How can one binder cover a surface where oily side chains lie beside charged ones? That is the problem posed by this site on a DUF481 domain-containing protein from Verrucomicrobiota. Its strands mix glutamates with hydrophobic residues, and its loops carry both acidic and basic groups. Burying nonpolar surface is generally favorable, but taking water away from a charge is costly.

The target sequence: MKYLAGLGGIFCACSSVAFAEVDSEIPLGIEAVTGLRTDYVHRGFQLAESALDFQLEAEIILSNNNSLSLGFAHLSESGEDFNETWSYLEFSHSFNKHLTSGASFTYRDRNESILQGGFDLGLFTSYSINDVWRWRNELNFDLGVDGVYLNTELEWSQIISNKSFVTIKAGLSWVSEYLERDGLNDFHTRLTYTYALSDQVSFTPFIGSSIQIEDKDADDILYGGLWFEVIF

The starting binder, a nanobody of 120 residues: EVQLVESGGGLVQAGGSLRLSCAASGFKFGMFDMDWYRQAPGKQRVVVASITKLGFIDYSNSVKGRFTISRDNAKNTVYLQMNSLKPEDTAVYYCAATRILRPGFLLLYWGQGTQVTVSS

Co-folded model of the target and the binder:
């Protein structure tokens, strides 16, 4: 059991450094996800209560230490007007088997939302403590709301069988000038269970939470959902 | 169809060597991390050697210095060179391919396994 599960369905894959010497062999991987969830929570804000999502991502390994990810996602609230479309580009650089850092550039288009969409600039560091534990840190400059988001997460992953694995993550976030929030924002968790339906298709039920800390008037959120993923 | 086919196992005297191979097909091998696991009788399957898609290598303490993992992306094959074999290395050895995608989603493929038996 070597790798921790990826970060939330938003754009924290591993890539950096456009100018490393490119290996003559450039592997490309493509994946698609569709799913449904009881709530859409973004950075401690509940943006939708019942939603469908679709995601596409391509990963390109540029060299032995560098990769590039590109992605597109769309989420719509069932029976309501909320929609979010976003696209991103992420660069990762791996310094050794433990440490990866990178930068991302994201554009979000939202309608009917308390969080205005726009450009988002991200930096991240991911540290693989061992085969099952990973520590990830993110800093985001959200130009849509002119706010700053900082997040730290600890993630545990375990292979359960030849066809299944479990991931648990927990994290704390801080914000500055983020839609009138300043300070320690939320404590958040997610538990996922992935089961391979075939060589190319998997099914991932999940449950998670966001416990509000700075905004005393906001409700704590418990949510759940299902993802189906296909690789090409 | 995804396939991982191990070969090179067998019976060997203590102190001897074996080279395991795992031939892969049906997926984009260069996008996957490759691992060798082993399962001794009555024990849980455990990782012994790993090599990432970026080429970073790790070994369990029990095999460090004796085993060498390598991969050849042009041949879609991962290897495990096992030297100075001991009776406690007796196990079924499995090749595994993994790819971390995103939010708690991991692709995992297993080979059928190859028996390694080290006699004293």
């Amino acid at each position: 059991m070597k790798y921790l599960a990826g970060l939330g369905g938003i754009f924290c894959a591993c890539s950096s450094v456009a100018f490393a010497e490119v290996d003559s062999e450039i592997p490309l991987g493509i994946e698609a996800v569709t799913g449904l969830r009881t709530d859409y929570v973004h950075r401690g804000f509940q943006l939708a209560e019942s939603a469908l999502d679709f995601q596409l991502e391509a990963e390109i390994i540029l060299s032995n230490n560098n990769s590039l990810s590109l992605g597109f996602a769309h989420l719509s609230e069932s029976g309501e007007d909320f929609n979010e479309t976003w696209s991103y580009l992420e660069f990762s650089h791996s310094f050794n088997k433990h440490l990866t850092s990178g930068a991302s550039f994201t554009y979000r288009d939202r309608n009917e939302s308390i969080l205005q969409g726009g450009f988002d600039l991200g930096l991240f560091t991911s540290y693989s403590i061992n085969d099952v534990w990973r520590w990830r840190n993110e800093l985001n400059f959200d130009l849509g709301v002119d706010g700053v988001y900082l997040n730290t997460e600890l993630e545990w992953s375990q292979i359960i069988s030849n066809k299944s694995f479990v991931t648990i993550k927990a994290g704390l976030s801080w914000v500055s000038e983020y839609l009138e929030r300043d300070g320690l924002n939320d404590f958040h968790t997610r538990l996922t269970y992935t089961y391979a339906l075939s060589d190319q298709v998997s099914f991932t039920p999940f449950i998670g939470s966001s416990i509000q800390i700075e905004d005393k008037d906001a409700d704590d959120i418990l949510y759940g959902g299902l993802w189906f993923e296909v690789i090409f | 169809e995804v396939q991982l086919v191990e070969s090179g196992g067998g019976l060997v005297q203590a102190g001897g060597s074996l080279r395991l191979s795992c031939a892969a097909s049906g997926f984009k091998f260069g996008m996957f991390d490759m691992d060798w696991y082993r399962q001794a009788p009555g024990k849980q399957r455990v990782v012994v050697a790993s090599i990432t898609k970026l080429g970073f290598i790790d070994y369990s303490n029990s095999v460090k210095g004796r085993f060498t993992i390598s991969r050849d992306n042009a041949k879609n094959t991962v290897y495990l060179q096992m030297n100075s074999l001991k009776p406690e290395d007796t196990a079924v050895y499995y090749c595994a391919a993994t790819r971390i995608l995103r939010p708690g989603f991991l692709l995992l493929y297993w080979g059928q396994g190859t028996q390694v038996t080290v006699s004293s």

Residues are numbered sequentially along each chain, not by an antibody convention. Every structure and binding verdict here comes from computation, not experiment. Each mutant is made from the best design so far and compared with it.

Is the mutant with Ile100Leu and Tyr109Phe, both in CDR3, an improvement over the starting design?

Result: No, predicted binding is on par. Binder Tyr109 packs against target Asp199 and hydrogen-bonds to its backbone; phenylalanine, lacking the hydroxyl, keeps only the packing. Binder Leu100 reaches target Leu4, whereas isoleucine has no steady partner, and binder Arg102 gains a salt bridge to target Glu57. These changes may be minor or may cancel, and neither substitution is carried forward.

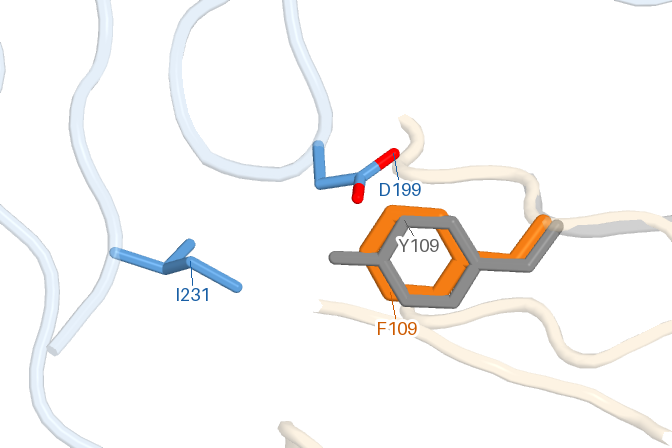
Tyr109Phe is shown with target Asp199 and Ile231, with the old side chain in gray, the new one in orange and target residues in blue. Dashes in these pictures mark polar contacts in a single prediction; some don't hold up in repeat predictions, and the text doesn't count them.

What is the binding consequence of Gly104Trp, Leu106Glu and Tyr109Lys in CDR3?

Result: Reduced predicted binding. In the starting design, the binder's Gly104 backbone hydrogen-bonds to target Thr194, Leu106 rests on target Phe165, and Tyr109 holds target Asp199. The mutant cannot be placed with confidence, so its contacts are unknown. Crowding from tryptophan and a carboxylate against an aromatic ring are both plausible costs.

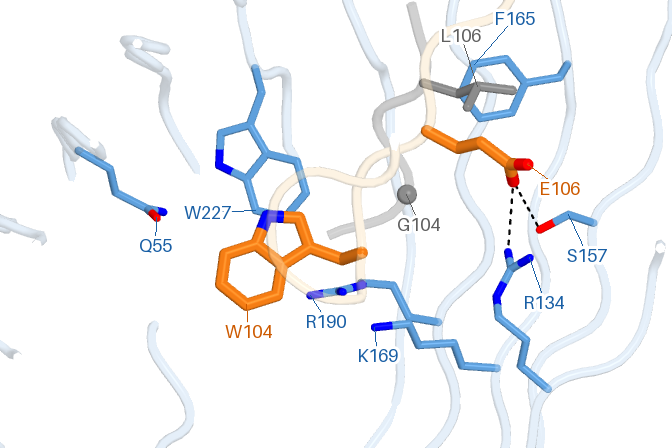
Gly104Trp and Leu106Glu are shown with target Phe165, Arg190 and Trp227.

Is Asp35Leu in CDR1, with Leu101Val and Leu108Asp in CDR3, a neutral change?

Result: No, it is predicted to be highly detrimental. Binder Asp35 has no steady target contact, Leu101 lies against target Glu31 and Glu229, and Leu108 against target Ile159. Putting a charge beside that isoleucine may be costly, but the mutant has no reliable pose and no substitution is isolated.

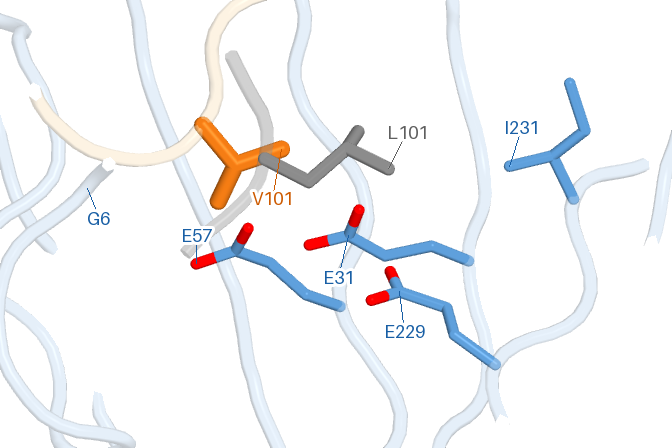
Leu101Val, laid onto the earlier design's pose, is shown with target Glu31, Glu229 and Ile231.

Before Lys28Asn in CDR1 goes on the order sheet, does it hurt binding?

Result: No, it is essentially neutral in the prediction. Binder Lys28 only grazes target Leu28 and Phe232. Asparagine's amide hydrogen-bonds to the backbone of target Leu28, apparently too little to matter in this setting. The starting design stays.

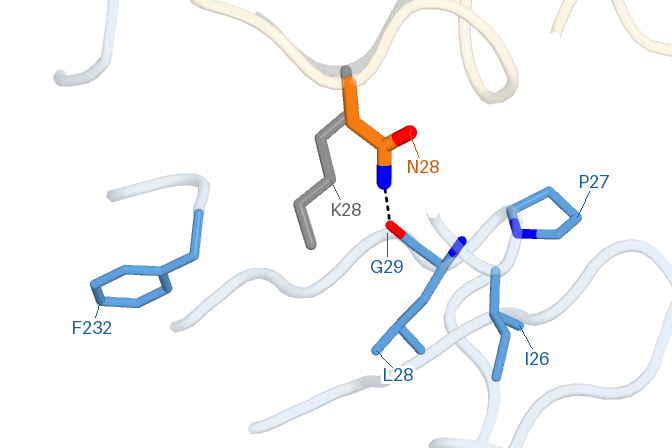
Lys28Asn is shown with target Pro27, Leu28 and Phe232.

Briefly, what does Lys53Asp in CDR2 do to binding?

Result: It is predicted to impair it severely. Binder Lys53 forms a salt bridge with target Glu59 and lies along target Ile61. With aspartate, no dependable pose emerges. This lone substitution shows that the position matters, probably because a short acid loses the packing and turns attraction into repulsion.

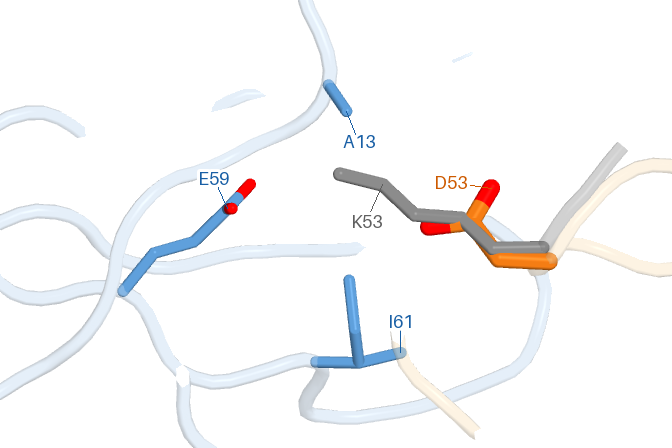
Lys53Asp is shown with target Glu59 and Ile61.

What is the call on Arg99Leu, Ile100Leu and Leu101Lys in CDR3: keep, cut or indifferent?

Result: Cut; predicted binding worsens. Beforehand, binder Arg99 touches target Gly29, Ile100 has no lasting contact, and Leu101 meets target Glu31 and Glu229. Lysine might seem suited to those acids, but the mutant's placement is uncertain, and contacts cannot explain the loss.

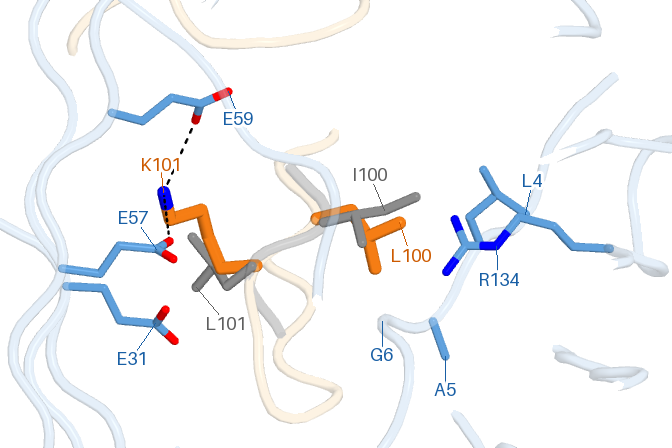
Leu101Lys and Ile100Leu are shown with target Leu4, Glu31 and Glu57.

Is the mutant with Ile51Thr in CDR2 and Arg99His and Gly104Leu in CDR3 an improvement over the best design so far?

Result: No, it is a predicted step backward, again without a trustworthy pose. Binder Ile51 has no steady partner on the target, while Arg99 contacts target Gly29 and Gly104 bonds to target Thr194. Both mutants that replace this glycine lose, hinting that the loop needs its small size or flexibility, though both carry other substitutions.

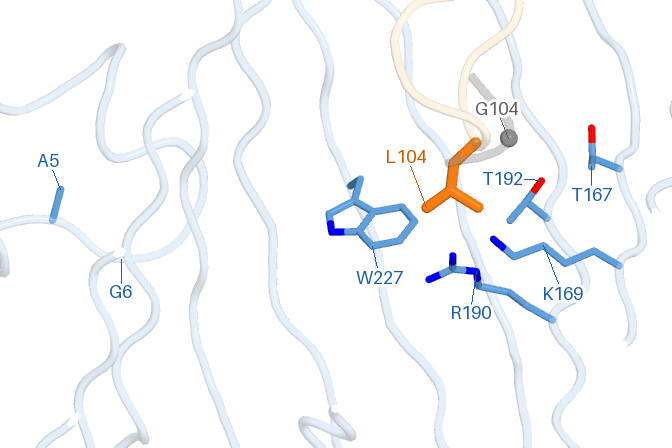
Gly104Leu is shown with target Arg190, Thr192 and Trp227.

What is the binding consequence of Phe56Pro and Asp58Glu in CDR2, with Pro103Thr in CDR3?

Result: Greatly enhanced predicted binding, making this the best design so far. Binder Pro103 only brushes target Arg190, whereas Thr103 packs against target Val33, Trp227 and Glu229 and hydrogen-bonds to that glutamate. Threonine's methyl and hydroxyl suit such a mixed patch. Binder Glu58 keeps the salt bridge to target Lys97, adds a hydrogen bond to target His98, and no longer sits close to the like charge of target Asp131.

Binder Pro56 retains contact with target Ser94 and Asn96 and trades target Lys97 for Asn65, while binder Ser50 and Thr52 take up that lysine. The pose shifts and some contacts go, including binder Val2's hydrogen bond to target Asp199. All three substitutions are carried forward, and the credit belongs to the set.

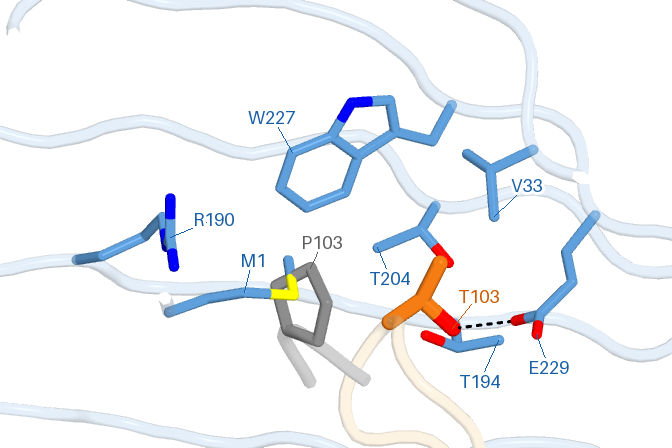
Pro103Thr is shown with target Val33, Trp227 and Glu229.

Is Asp35Tyr in CDR1, with Glu58Lys in CDR2, neutral as far as binding goes?

Result: No, it is computed to be strongly detrimental. Binder Lys58 still touches target Lys97, but the salt bridge and the hydrogen bond to target His98 vanish. The pose moves, and binder Ser50 and Thr52 let go of the lysine too. Binder position 35 goes from a glancing contact to no steady one. Charge reversal is the likely cause, although tyrosine may contribute.

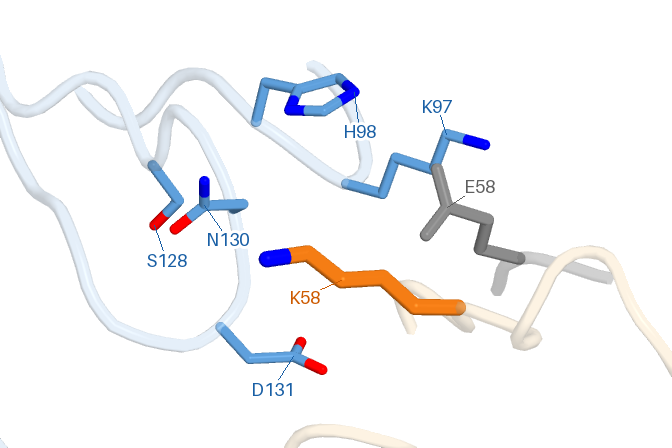
Glu58Lys is shown with target Lys97, His98 and Asp131.

Before Leu54Thr and Pro56Asn in CDR2 are ordered with Leu101Asn in CDR3, do they hurt binding?

Result: Yes, predicted binding suffers. Each new binder residue makes a hydrogen bond: Thr54 to target Ser94, Asn56 to target Asn65, and Asn101 to target Glu229. But the leucines' packing against target Ser67, Glu31 and Ile231 is lost, and in the shifted pose binder Arg102 loses contacts with target Glu31 and Glu57. Hydrogen bonds that replace bonds to water may not repay such losses.

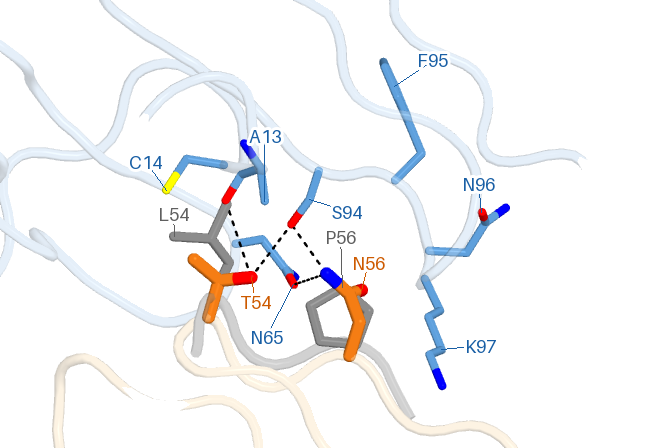
Leu54Thr and Pro56Asn are shown with target Asn65, Ser94, Asn96 and Lys97.

Briefly, what does Lys28Asn in CDR1 do to binding in the best design so far?

Result: It improves predicted binding and is carried forward. Binder Lys28 here already hydrogen-bonds to the backbone of target Leu28. Asparagine keeps that bond, packs against target Phe232 and bonds to its backbone, as binder Arg99 now also does. The same substitution is neutral in the starting design, so the intervening change of pose probably brings the target's chain end within reach.

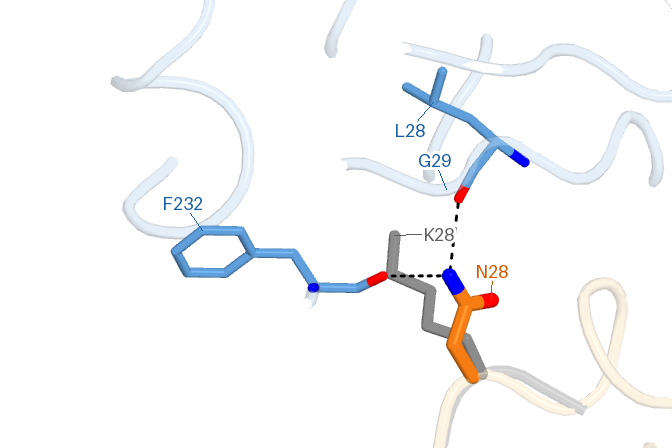
Lys28Asn is shown with target Leu28, Gly29 and Phe232.

Keep, cut or indifferent: what is the call on Thr52Glu and Gly55Tyr in CDR2?

Result: Cut; modelled binding worsens sharply. Binder Gly55 scarcely meets target Asn65, whereas Tyr55 covers target Ser94, Asn96 and Lys97 and makes a backbone hydrogen bond with target Asn64. However, binder Glu52 loses threonine's contact with target Lys97, binder Ser50 releases that lysine, and binder Pro56 leaves target Asn65. The ring may be displacing a better arrangement.

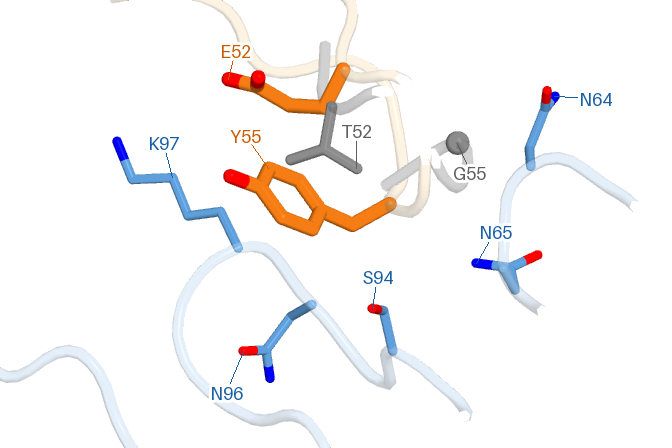
Gly55Tyr and Thr52Glu are shown with target Asn64, Asn65, Ser94, Asn96 and Lys97.

Is the CDR3 mutant with Arg99Tyr, Thr103Arg and Phe105Leu an improvement over the best design so far?

Result: No, the prediction is a step backward. Binder Tyr99 exchanges arginine's hydrogen bond to target Phe232 for packing against target Ile231. Binder Arg103 bonds to target Gln55 but gives up threonine's bond to target Glu229. Binder Leu105 retains only target Phe165 from a broader patch that includes Thr194 and Ala196. Any of these losses could contribute.

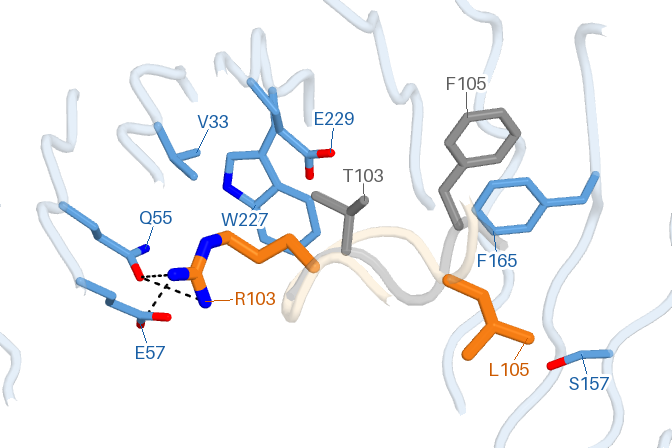
Thr103Arg and Phe105Leu are shown with target Gln55, Phe165, Trp227 and Glu229.

What is the binding consequence of Leu101Gly and Arg102Asn in CDR3?

Result: Enhanced predicted binding, and both are carried forward. Glycine gives up most of leucine's packing against target Glu31, Glu229 and Ile231, and binder Arg102's salt bridge to target Glu57 goes. In return, binder Asn102 hydrogen-bonds to target Glu31 and Glu57, touches target Leu4, and uses its backbone to bond to target Glu229 as well as Glu31. Binder Ile100 gains target Met1 and Phe165, though binder Asn28 loses its bond to target Phe232. Glycine may let the loop settle among the acids, but neither substitution is tested alone.

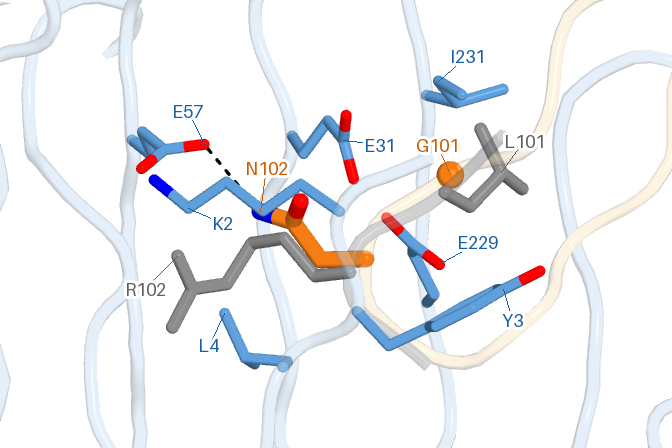
Arg102Asn and Leu101Gly are shown with target Leu4, Glu31, Glu57 and Glu229.

Is Lys53Asn in CDR2, with Phe105Trp in CDR3, a neutral change?

Result: No, it is predicted to be very detrimental. Binder Trp105 keeps phenylalanine's partners and adds target Thr194 and Asp199, yet binder Ile100 loses its packing and Thr103 its backbone bond to target Thr194. Binder Asn53 forfeits the salt bridge to target Glu59 and hardly reaches target Ile61. That loss fits the Lys53Asp result, although the larger ring may also disturb CDR3.

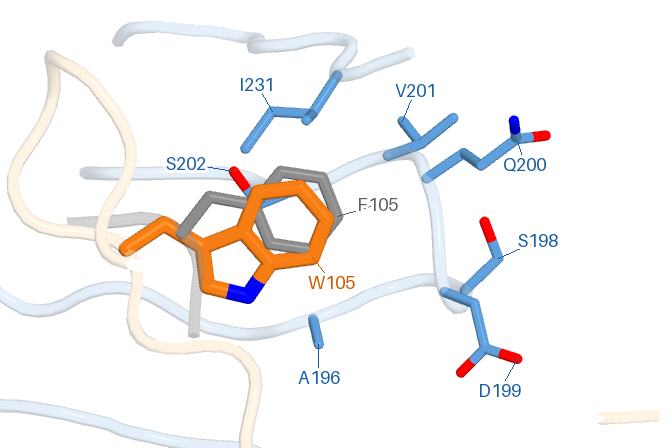
Phe105Trp is shown with target Ala196, Asp199, Val201 and Ile231.

The best design overall carries Lys28Asn, Phe56Pro, Asp58Glu, Leu101Gly, Arg102Asn and Pro103Thr. Its interface is confidently modelled, and it is predicted to bind far better than the start.

Its sequence: EVQLVESGGGLVQAGGSLRLSCAASGFNFGMFDMDWYRQAPGKQRVVVASITKLGPIEYSNSVKGRFTISRDNAKNTVYLQMNSLKPEDTAVYYCAATRIGNTGFLLLYWGQGTQVTVSS

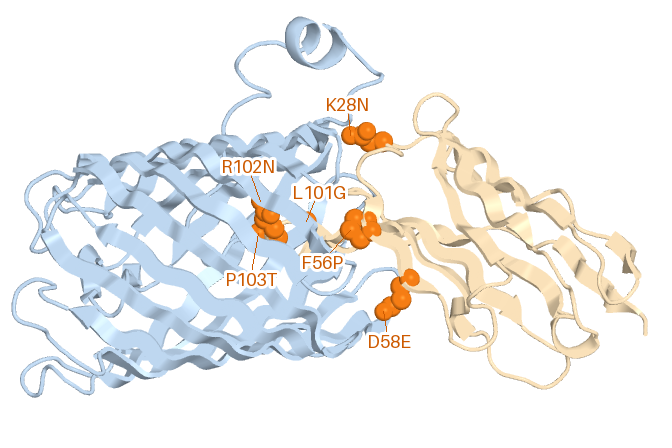
The whole final complex is shown with the target in pale blue, the binder in pale orange, and side chains that differ from the start as orange spheres.

Against this target, the predictions favor complementary charges in the binder's CDR2: lysine at 53 for target Glu59, the choice most directly supported, and glutamate at 58 for target Lys97 and His98, assisted by binder Ser50. Binder Leu54 and Pro56 supply packing nearby. In CDR1, they favor asparagine at 28 against the target backbone, alongside binder Met31, whose packing is never varied.

In CDR3, they favor glycine at 101 followed by compact hydrogen-bonding residues, Asn102 and Thr103, facing target Glu31, Glu57 and Glu229. Hydrophobic binder residues at 100, 105, 106 and 107 cover the surface around target Ile159, Phe165 and Ile231. The predictions disfavor reversing the charge at binder position 53 and, on the weaker evidence of combined substitutions, reversing it at 58, adding bulk at Gly55 or Gly104, or trading CDR2 packing for polar side chains.